# Nanobody substitutions at the interface with peptide deformylase

The target is bacterial peptide deformylase.

Target sequence: MKEPLPMINPTIISHLDETEKGWEGCLSVPGIRGQVPRYREIEVEYGDRHGNIHRQVFTDFVARIVQHEADHLNGIVFVDRVETTRDLVTEQEYQKLISVD

Starting nanobody, numbered sequentially along the chain: QVQLQESGGGLVQAGGSLRLSCAASGSIFSTSAMGWYRQAPGKEREFVAGIDPDGSPNYADSVKGRFTISRDNAKNTVYLQMNSLKPEDTAVYYCAVIVITLYTGPNKYLPYTQYWGQGTQVTVSS

Predicted complex (target, then binder):
């Protein structure tokens, strides 16, 4: 939690069934953002630099980030995870949606 | 070394608004996710809002539609605009920097680090 945690070859080994949609974007998919369903809680198994195996639970926002980045390790981007293309928006539409005016 | 300084807390009547700010020192702000968490007395710290480096925001259900998170990378600052405040929003609000960086090499790495601010008190009276 307070120290850097190098997660080597991370694998999501379990999760709660509950998902939540949230905004995601990625430099590899320019001009597009999406409402992506992610598990609200995940358990990740990974190695450390000494070869030991660890397990850690992540929740909510951090769980979303870990799932997003773990997908990149497997060649998966957020567009692959949306439920429907109606959950994708252009950057211009996204800026309108988040405007306080 | 990352240092975080929250400001903008205070006492406000229900239905009112506050804007929290969190200034980060160091060069990692523009590549890091930022978040706001809160902790009420006797409760566990809970997620409020987060924003990724690309500016994509995410909110806890309890604050959606009332709170807005934003970031200004030029000022290394993240903001939380809190509208329609309720007594149950009373808590110490903590800024967090979440560093998750994909490392590509012979093995796959996902470094993870989370840094916390000192917190700022928000009190909402009825």
């Amino acid at each position: 939690m307070k120290e850097p945690l190098p997660m080597i070859n991370p694998t999501i080994i379990s999760h709660l069934d509950e998902t939540e949609k949230g905004w995601e974007g990625c430099l590899s998919v320019p001009g597009i953002r999406g409402q992506v369903p992610r598990y609200r809680e995940i358990e990740v198994e990974y190695g450390d630099r000494h070869g030991n195996i660890h397990r850690q639970v992540f929740t909510d926002f951090v769980a979303r980030i870990v799932q997003h980045e773990a997908d990149h390790l497997n060649g998966i981007v957020f567009v692959d995870r949306v439920e429907t293309t109606r959950d994708l928006v252009t950057e211009q539409e996204y800026q309108k949606l988040i405007s306080v005016d | 070394q990352v240092q975080l300084q929250e400001s903008g807390g205070g006492l406000v009547q229900a239905g009112g608004s506050l804007r929290l700010s969190c200034a980060a020192s160091g060069s990692i702000f523009s590549t890091s996710a930022m978040g706001w968490y809160r902790q009420a007395p006797g409760k566990e710290r809970e997620f409020v809002a987060g924003i990724d480096p690309d500016g994509s925001p995410n909110y806890a259900d309890s604050v959606k539609g009332r709170f807005t998170i934003s970031r200004d990378n030029a000022k290394n600052t993240v903001y939380l605009q809190m509208n329609s405040l309720k007594p149950e929003d009373t808590a110490v609000y903590y800024c967090a920097v979440i560093v998750i960086t994909l490392y590509t090499g012979p093995n796959k790495y996902l470094p993870y680090t989370q840094y916390w601010g000192q917190g700022t008190q928000v009190t909402v009276s009825s």

All structures and binding effects described here come from computation, and none has been measured.

## CDR3 against the target's strand and helices

Trial 1 substitutes Y to Q at position 112 in CDR3, and predicted binding is weaker than for the starting design. Binder Y112 forms a backbone hydrogen bond with target L5 and rests its ring against target F58 and V62. The variant cannot be placed reliably, but a flexible, polar glutamine is plausibly a poor replacement on this hydrophobic patch.

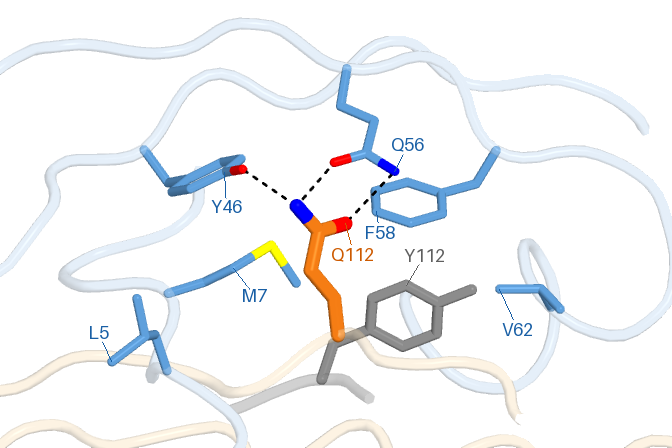
Y to Q at position 112 near target L5, F58 and V62, with the old side chain in gray, the new one in orange and target residues in blue. These views use one predicted model apiece and draw its polar contacts as dashes; the description keeps to bonds found in a majority of the models.

Trial 2 combines Y to I at position 109, L to I at position 110, Y to Q at position 112 and Q to D at position 114, all in CDR3. Predicted binding is weaker. Originally, binder Y109 lies against target I8, while L110 pairs its backbone with target M7 and contacts M7, P10 and E69. Binder Q114 only grazes the target. No dependable model emerges, and although the substitution at 112 is unfavorable alone, the effects of the others cannot be separated.

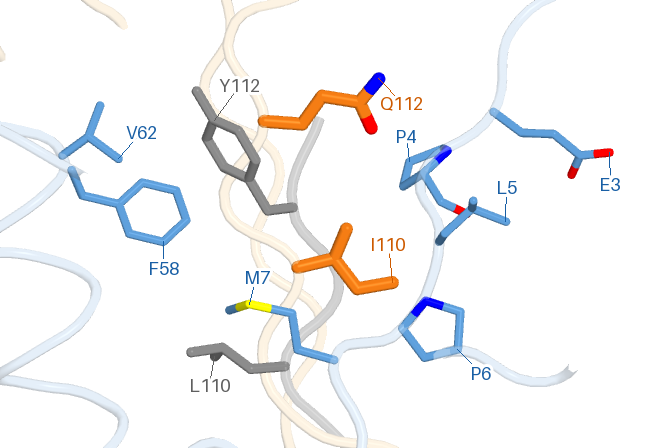
Y to Q at position 112 and L to I at position 110, near target L5, M7, F58 and V62.

In trial 3, L to V at position 102 in CDR3 gives stronger predicted binding. The leucine contacts target H72 and L73. Valine keeps these and adds target E69, while binder T104 comes to rest on target L73. The shorter side chain may let the loop settle closer to the helix. This variant becomes the best design so far.

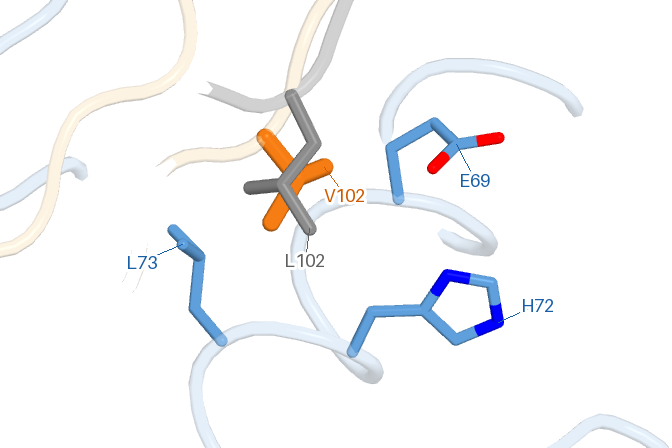
L to V at position 102, beside target E69, H72 and L73.

Trial 4 introduces G to F at position 50 in CDR2, with I to D at position 100, P to E at position 111 and Q to W at position 114 in CDR3. Predicted binding is much weaker. Of the replaced residues, only I100 has substantial contacts, with target I65, V66 and E69. Aspartate would put a negative charge against hydrophobic residues and near a glutamate. That is one possible cause, but the variant's position is uncertain and no substitution is isolated.

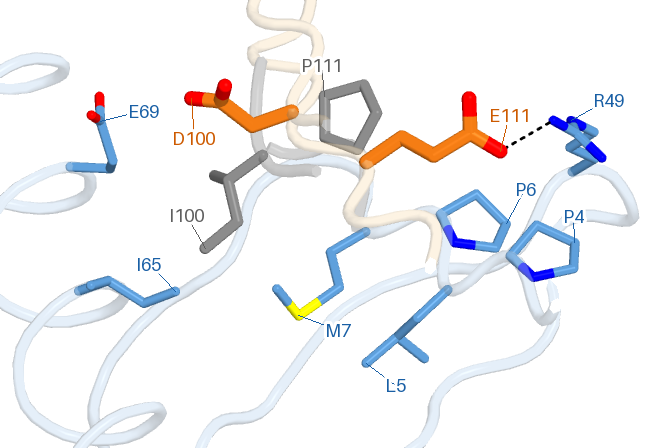
P to E at position 111 and I to D at position 100, near target L5, P6, M7, I65 and E69.

Trial 5 applies Y to Q at position 112 to the design carrying V102, and predicted binding becomes much weaker. The new contacts cannot be established, but removing the ring that covers target F58 and V62 is again the likely cost.

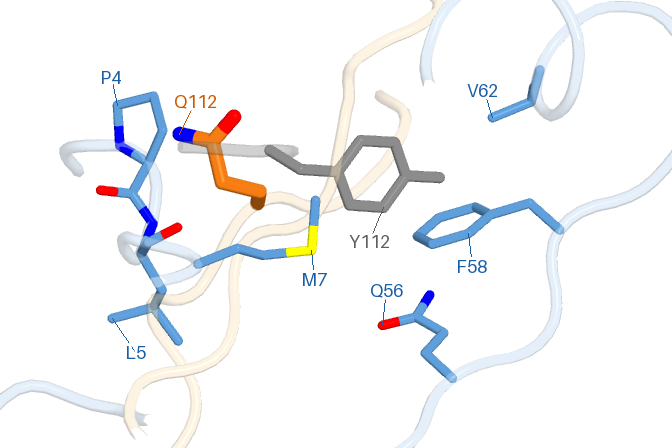
Y to Q at position 112 near target L5, F58 and V62, with the variant laid onto the earlier design's pose.

## The surface around target F61

Weaker predicted binding follows A to I at position 33, the CDR1 substitution in trial 6. The small alanine already reaches target F61, so a branched side chain may crowd the site. Without a trustworthy model of the variant, this reading is tentative.

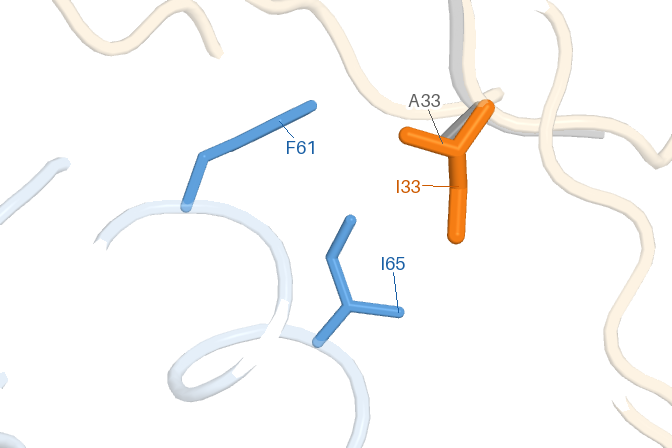
A to I at position 33, near target F61 and I65.

Trial 7 makes the substitution I to F at position 98 in CDR3, and predicted binding is weaker. Binder I98 sits against F61 and I65 on the target helix. Phenylalanine is also hydrophobic, but its rigid ring may not fit the same space. Its contacts remain unresolved.

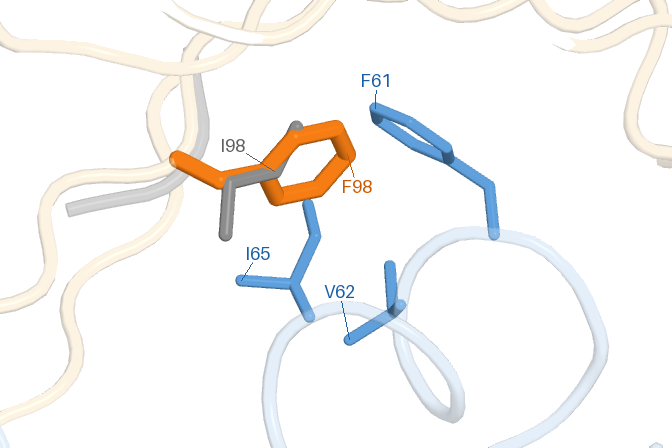
I to F at position 98, near target F61, V62 and I65.

## CDR2 and the target loop at G25

With G to S at position 55 in CDR2, trial 8 yields weaker predicted binding. The glycine's backbone hydrogen bond to target Y94 disappears, and serine only brushes target R33. Binder D54 and N58 also lose hydrogen bonds to the backbone of target C26 and W23, respectively, although binder Y112 gains contact with target M7. Glycine may permit a loop shape that serine disturbs.

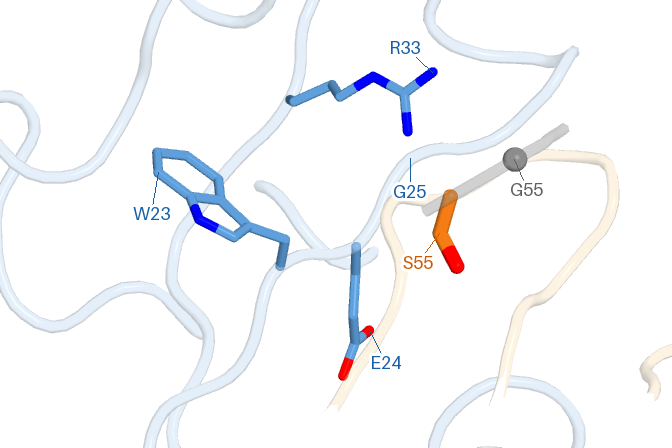
G to S at position 55 near target W23, E24, G25 and R33, with the old binder laid onto the new pose.

Trial 9 substitutes D to E at position 54 in CDR2, and predicted binding is stronger. Aspartate contacts target G25, hydrogen-bonds to the backbone of C26 and forms a salt bridge with R33. Glutamate gives up that hydrogen bond and salt bridge but stretches along target G25, C26 and L27, keeping the bond from its own backbone to R33. The broader packing may outweigh these losses and that of binder T113's contact with target P4. The best design so far now carries E54 and V102.

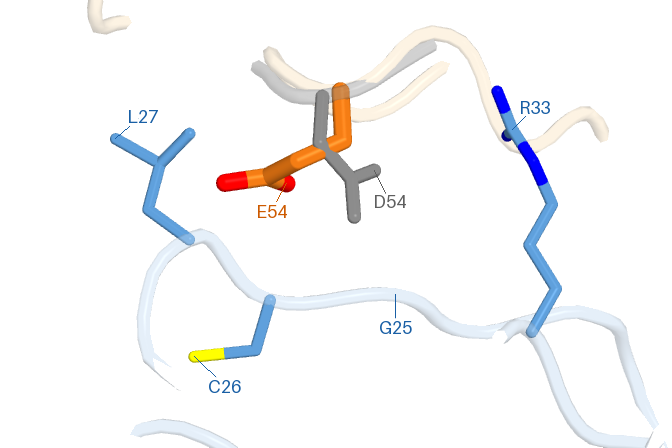
D to E at position 54, beside target G25, C26, L27 and R33.

## Packing across the CDR loops

In trial 10, Y to L at position 109 in CDR3 makes predicted binding weaker. Tyrosine spans P6 and I8 on the target strand, whereas leucine reaches only I8. Reduced coverage may explain the result, despite a new contact between binder I98 and target V62.

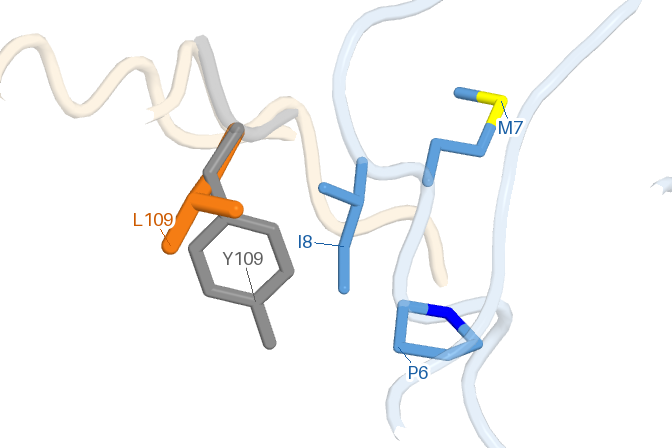
Y to L at position 109, beside target P6, M7 and I8.

Trial 11 places Y to Q at position 112 in the design carrying E54 and V102. Predicted binding is much weaker. Glutamine contacts target L5, M7 and F58, but loses V62, and a side-chain hydrogen bond to the backbone of L5 replaces the backbone pairing. Other contacts shift, with gains around CDR3 and losses at binder F47, E54 and N58. The tyrosine therefore appears to help hold the strand pairing in place.

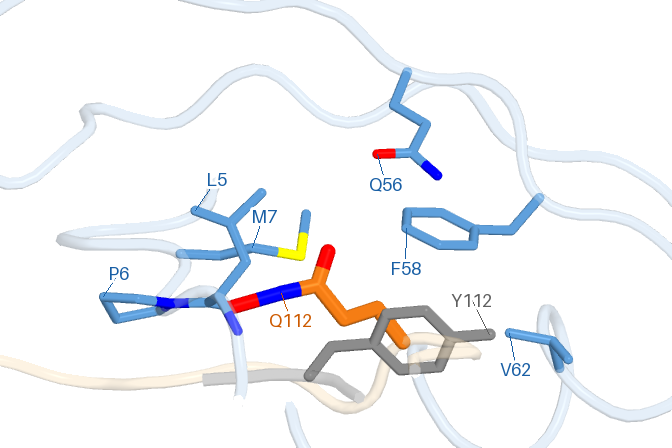
Y to Q at position 112, among target L5, M7, F58 and V62.

Predicted binding is much weaker with I to Y at position 100, the CDR3 substitution in trial 12. Tyrosine retains target I65 and E69 but loses V66. Binder V102 also leaves target H72, N107 loses its hydrogen bond to target N9, and L110 leaves target P10. New contacts at binder I98 and T113 evidently do not compensate. The bulky ring may displace the loop from the helix.

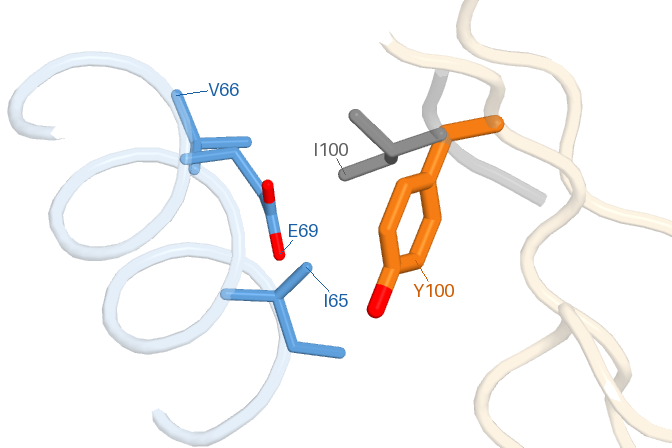
I to Y at position 100, beside target I65, V66 and E69.

Trial 13 combines A to I at position 33, V to H at position 102, Y to M at position 109 and Y to W at position 112, giving much weaker predicted binding. Binder I33 keeps the alanine's contacts, but H102 no longer holds target E69, H72 or L73, and M109 loses target P6. Binder W112 preserves the backbone pairing and trades target F58 for M7, I65 and V66. CDR2 also loses packing. The vacated patch at 102 may matter, but no single substitution can be blamed.

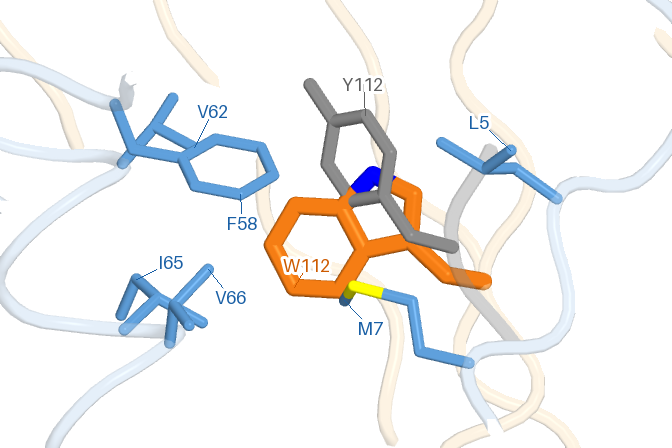
Y to W at position 112, among target L5, M7, F58, V62, I65 and V66.

Trial 14 makes the substitution D to T at position 52 in CDR2, and predicted binding is weaker. Aspartate lies at the fringe of target E24, G25 and F61, while threonine packs against F61. Contacts appear elsewhere, including a salt bridge between binder D61 and target R40. However, binder A33 loses target I65, E54 loses target L27, and S56 loses its hydrogen bond to target G25. The aspartate may support the shape of CDR2.

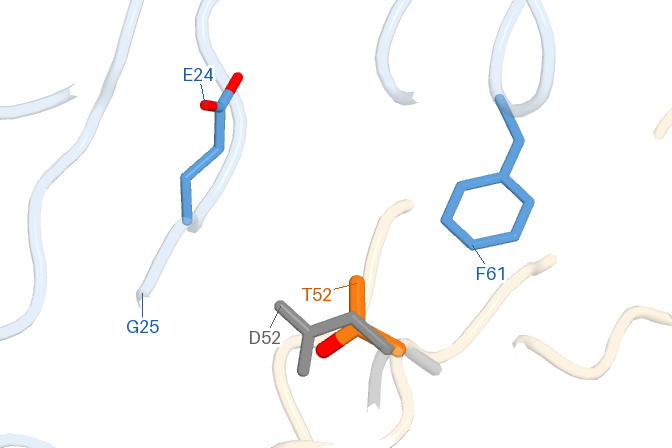
D to T at position 52, near target E24, G25 and F61.

For L to F at position 110 in CDR3, trial 15 returns weaker predicted binding. Both residues pair with the backbone of target M7 and contact M7, P10 and L73, but phenylalanine exchanges E69 and A70 for V66. Binder V102 loses target H72 and Y112 loses packing against target L5, while smaller gains appear from 112 onward. Leucine seems to fit better between the strand and the helix.

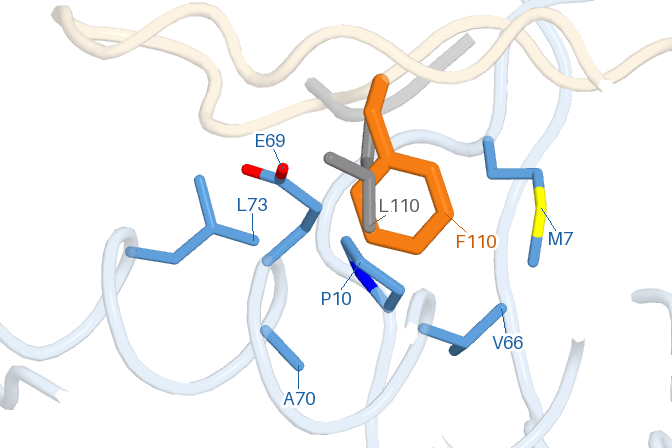
L to F at position 110, among target M7, P10, V66, E69, A70 and L73.

## The CDR2 and CDR3 edges

Trial 16 combines E to D at position 54, V to L at position 102, Y to L at position 109 and P to N at position 111. Predicted binding is stronger. Binder D54 trades packing against target C26 and L27 for the R33 salt bridge and a hydrogen bond to the backbone of G25. Binder L102 keeps the valine's contacts. Binder L109 now covers target P6, M7 and I8, and N111 rests on target P6, where proline only skimmed the strand. Binder T113 regains target P4, while A33, S56 and I100 give up some contacts.

Replacing proline may let CDR3 lie closer along the strand, which could explain why L109 fares differently than in trial 10. Asparagine is never tested alone, however, so the gain belongs to the combination, which becomes the best design so far.

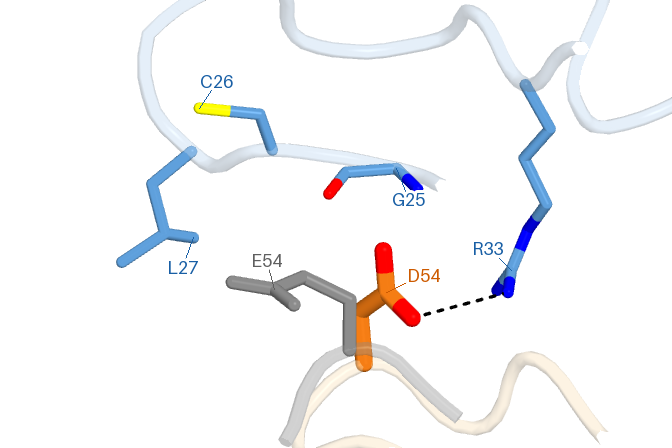
E to D at position 54, beside target G25, C26, L27 and R33.

In trial 17, T to I at position 113 in CDR3 leaves predicted binding much weaker. Threonine lies against target K2 and P4 at the N-terminus. A larger, wholly nonpolar side chain may suit this edge poorly, but the variant has no reliable placement to confirm the reason.

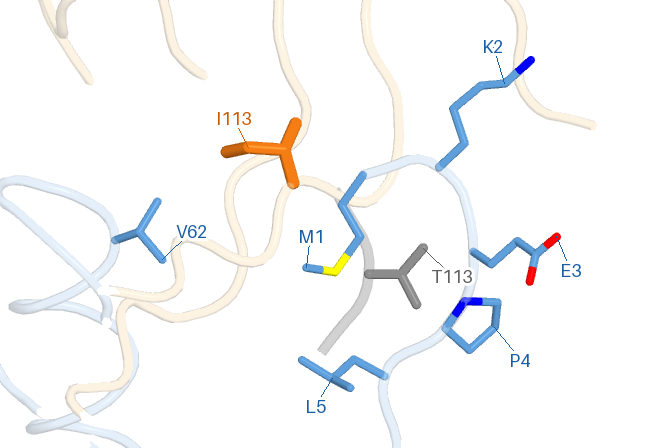
T to I at position 113 near target K2, E3 and P4, with the variant laid onto the earlier design's pose.

Trial 18 substitutes D to E at position 54, and predicted binding is essentially unchanged. Glutamate gains packing against target C26 but loses the hydrogen bond to G25 and the salt bridge with R33. Unlike in trial 9, it does not reach target L27, which may be why the exchange is even. D54 is retained.

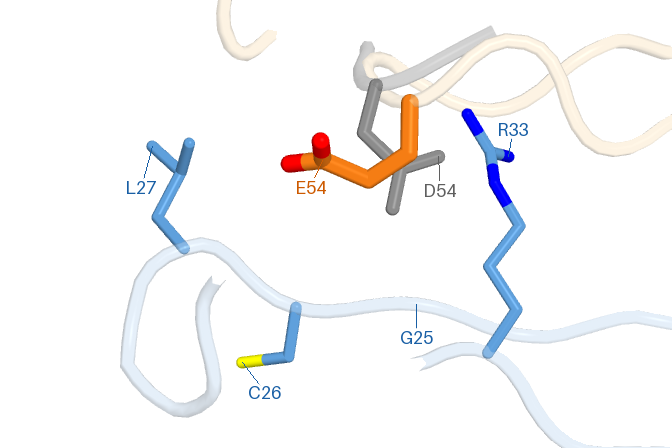
D to E at position 54, near target G25, C26, L27 and R33.

## The complete interface

The overall best design comes from trial 16. It differs from the start only by Y to L at position 109 and P to N at position 111. Its predicted binding is much stronger than the starting design's, and its interface is modelled with moderate confidence.

Final sequence: QVQLQESGGGLVQAGGSLRLSCAASGSIFSTSAMGWYRQAPGKEREFVAGIDPDGSPNYADSVKGRFTISRDNAKNTVYLQMNSLKPEDTAVYYCAVIVITLYTGPNKLLNYTQYWGQGTQVTVSS

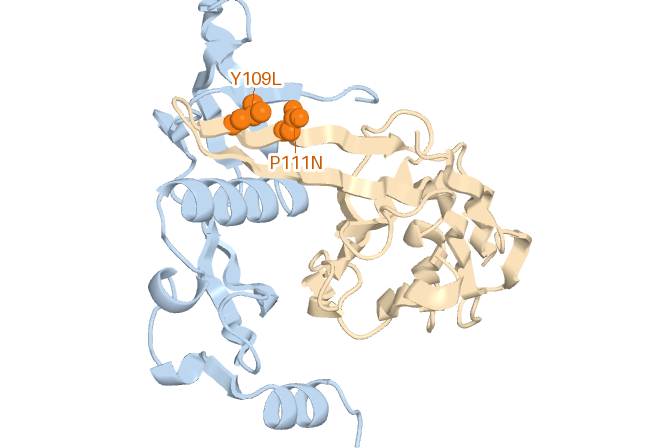
The final complex, with the target in pale blue, the binder in pale orange and side chains that differ from the start as orange spheres.

The predictions favor a CDR3 that runs along the target's N-terminal strand, with binder K108, L110 and Y112 pairing with the backbone of target N9, M7 and L5. They favor tyrosine at 112, leucine at 110 and threonine at 113. Leucine at 109 is favored only in the combination that includes N111.

Against the target helices, the preference is for small or aliphatic side chains: alanine at 33, isoleucine at 98 and 100, and leucine or valine at 102. In CDR2, the predictions favor keeping D52 and G55, and accept either acidic residue at 54, facing target G25 and R33. The untested framework contacts, binder F47 with target F61 and binder K64 with target E20, are present in both the starting and final designs.

The predictions argue against glutamine at 112, aromatic rings at 98, 100 or 110, and isoleucine at 33 or 113. Overall, they favor side chains that fit the existing space while preserving the strand pairing and neighboring contacts.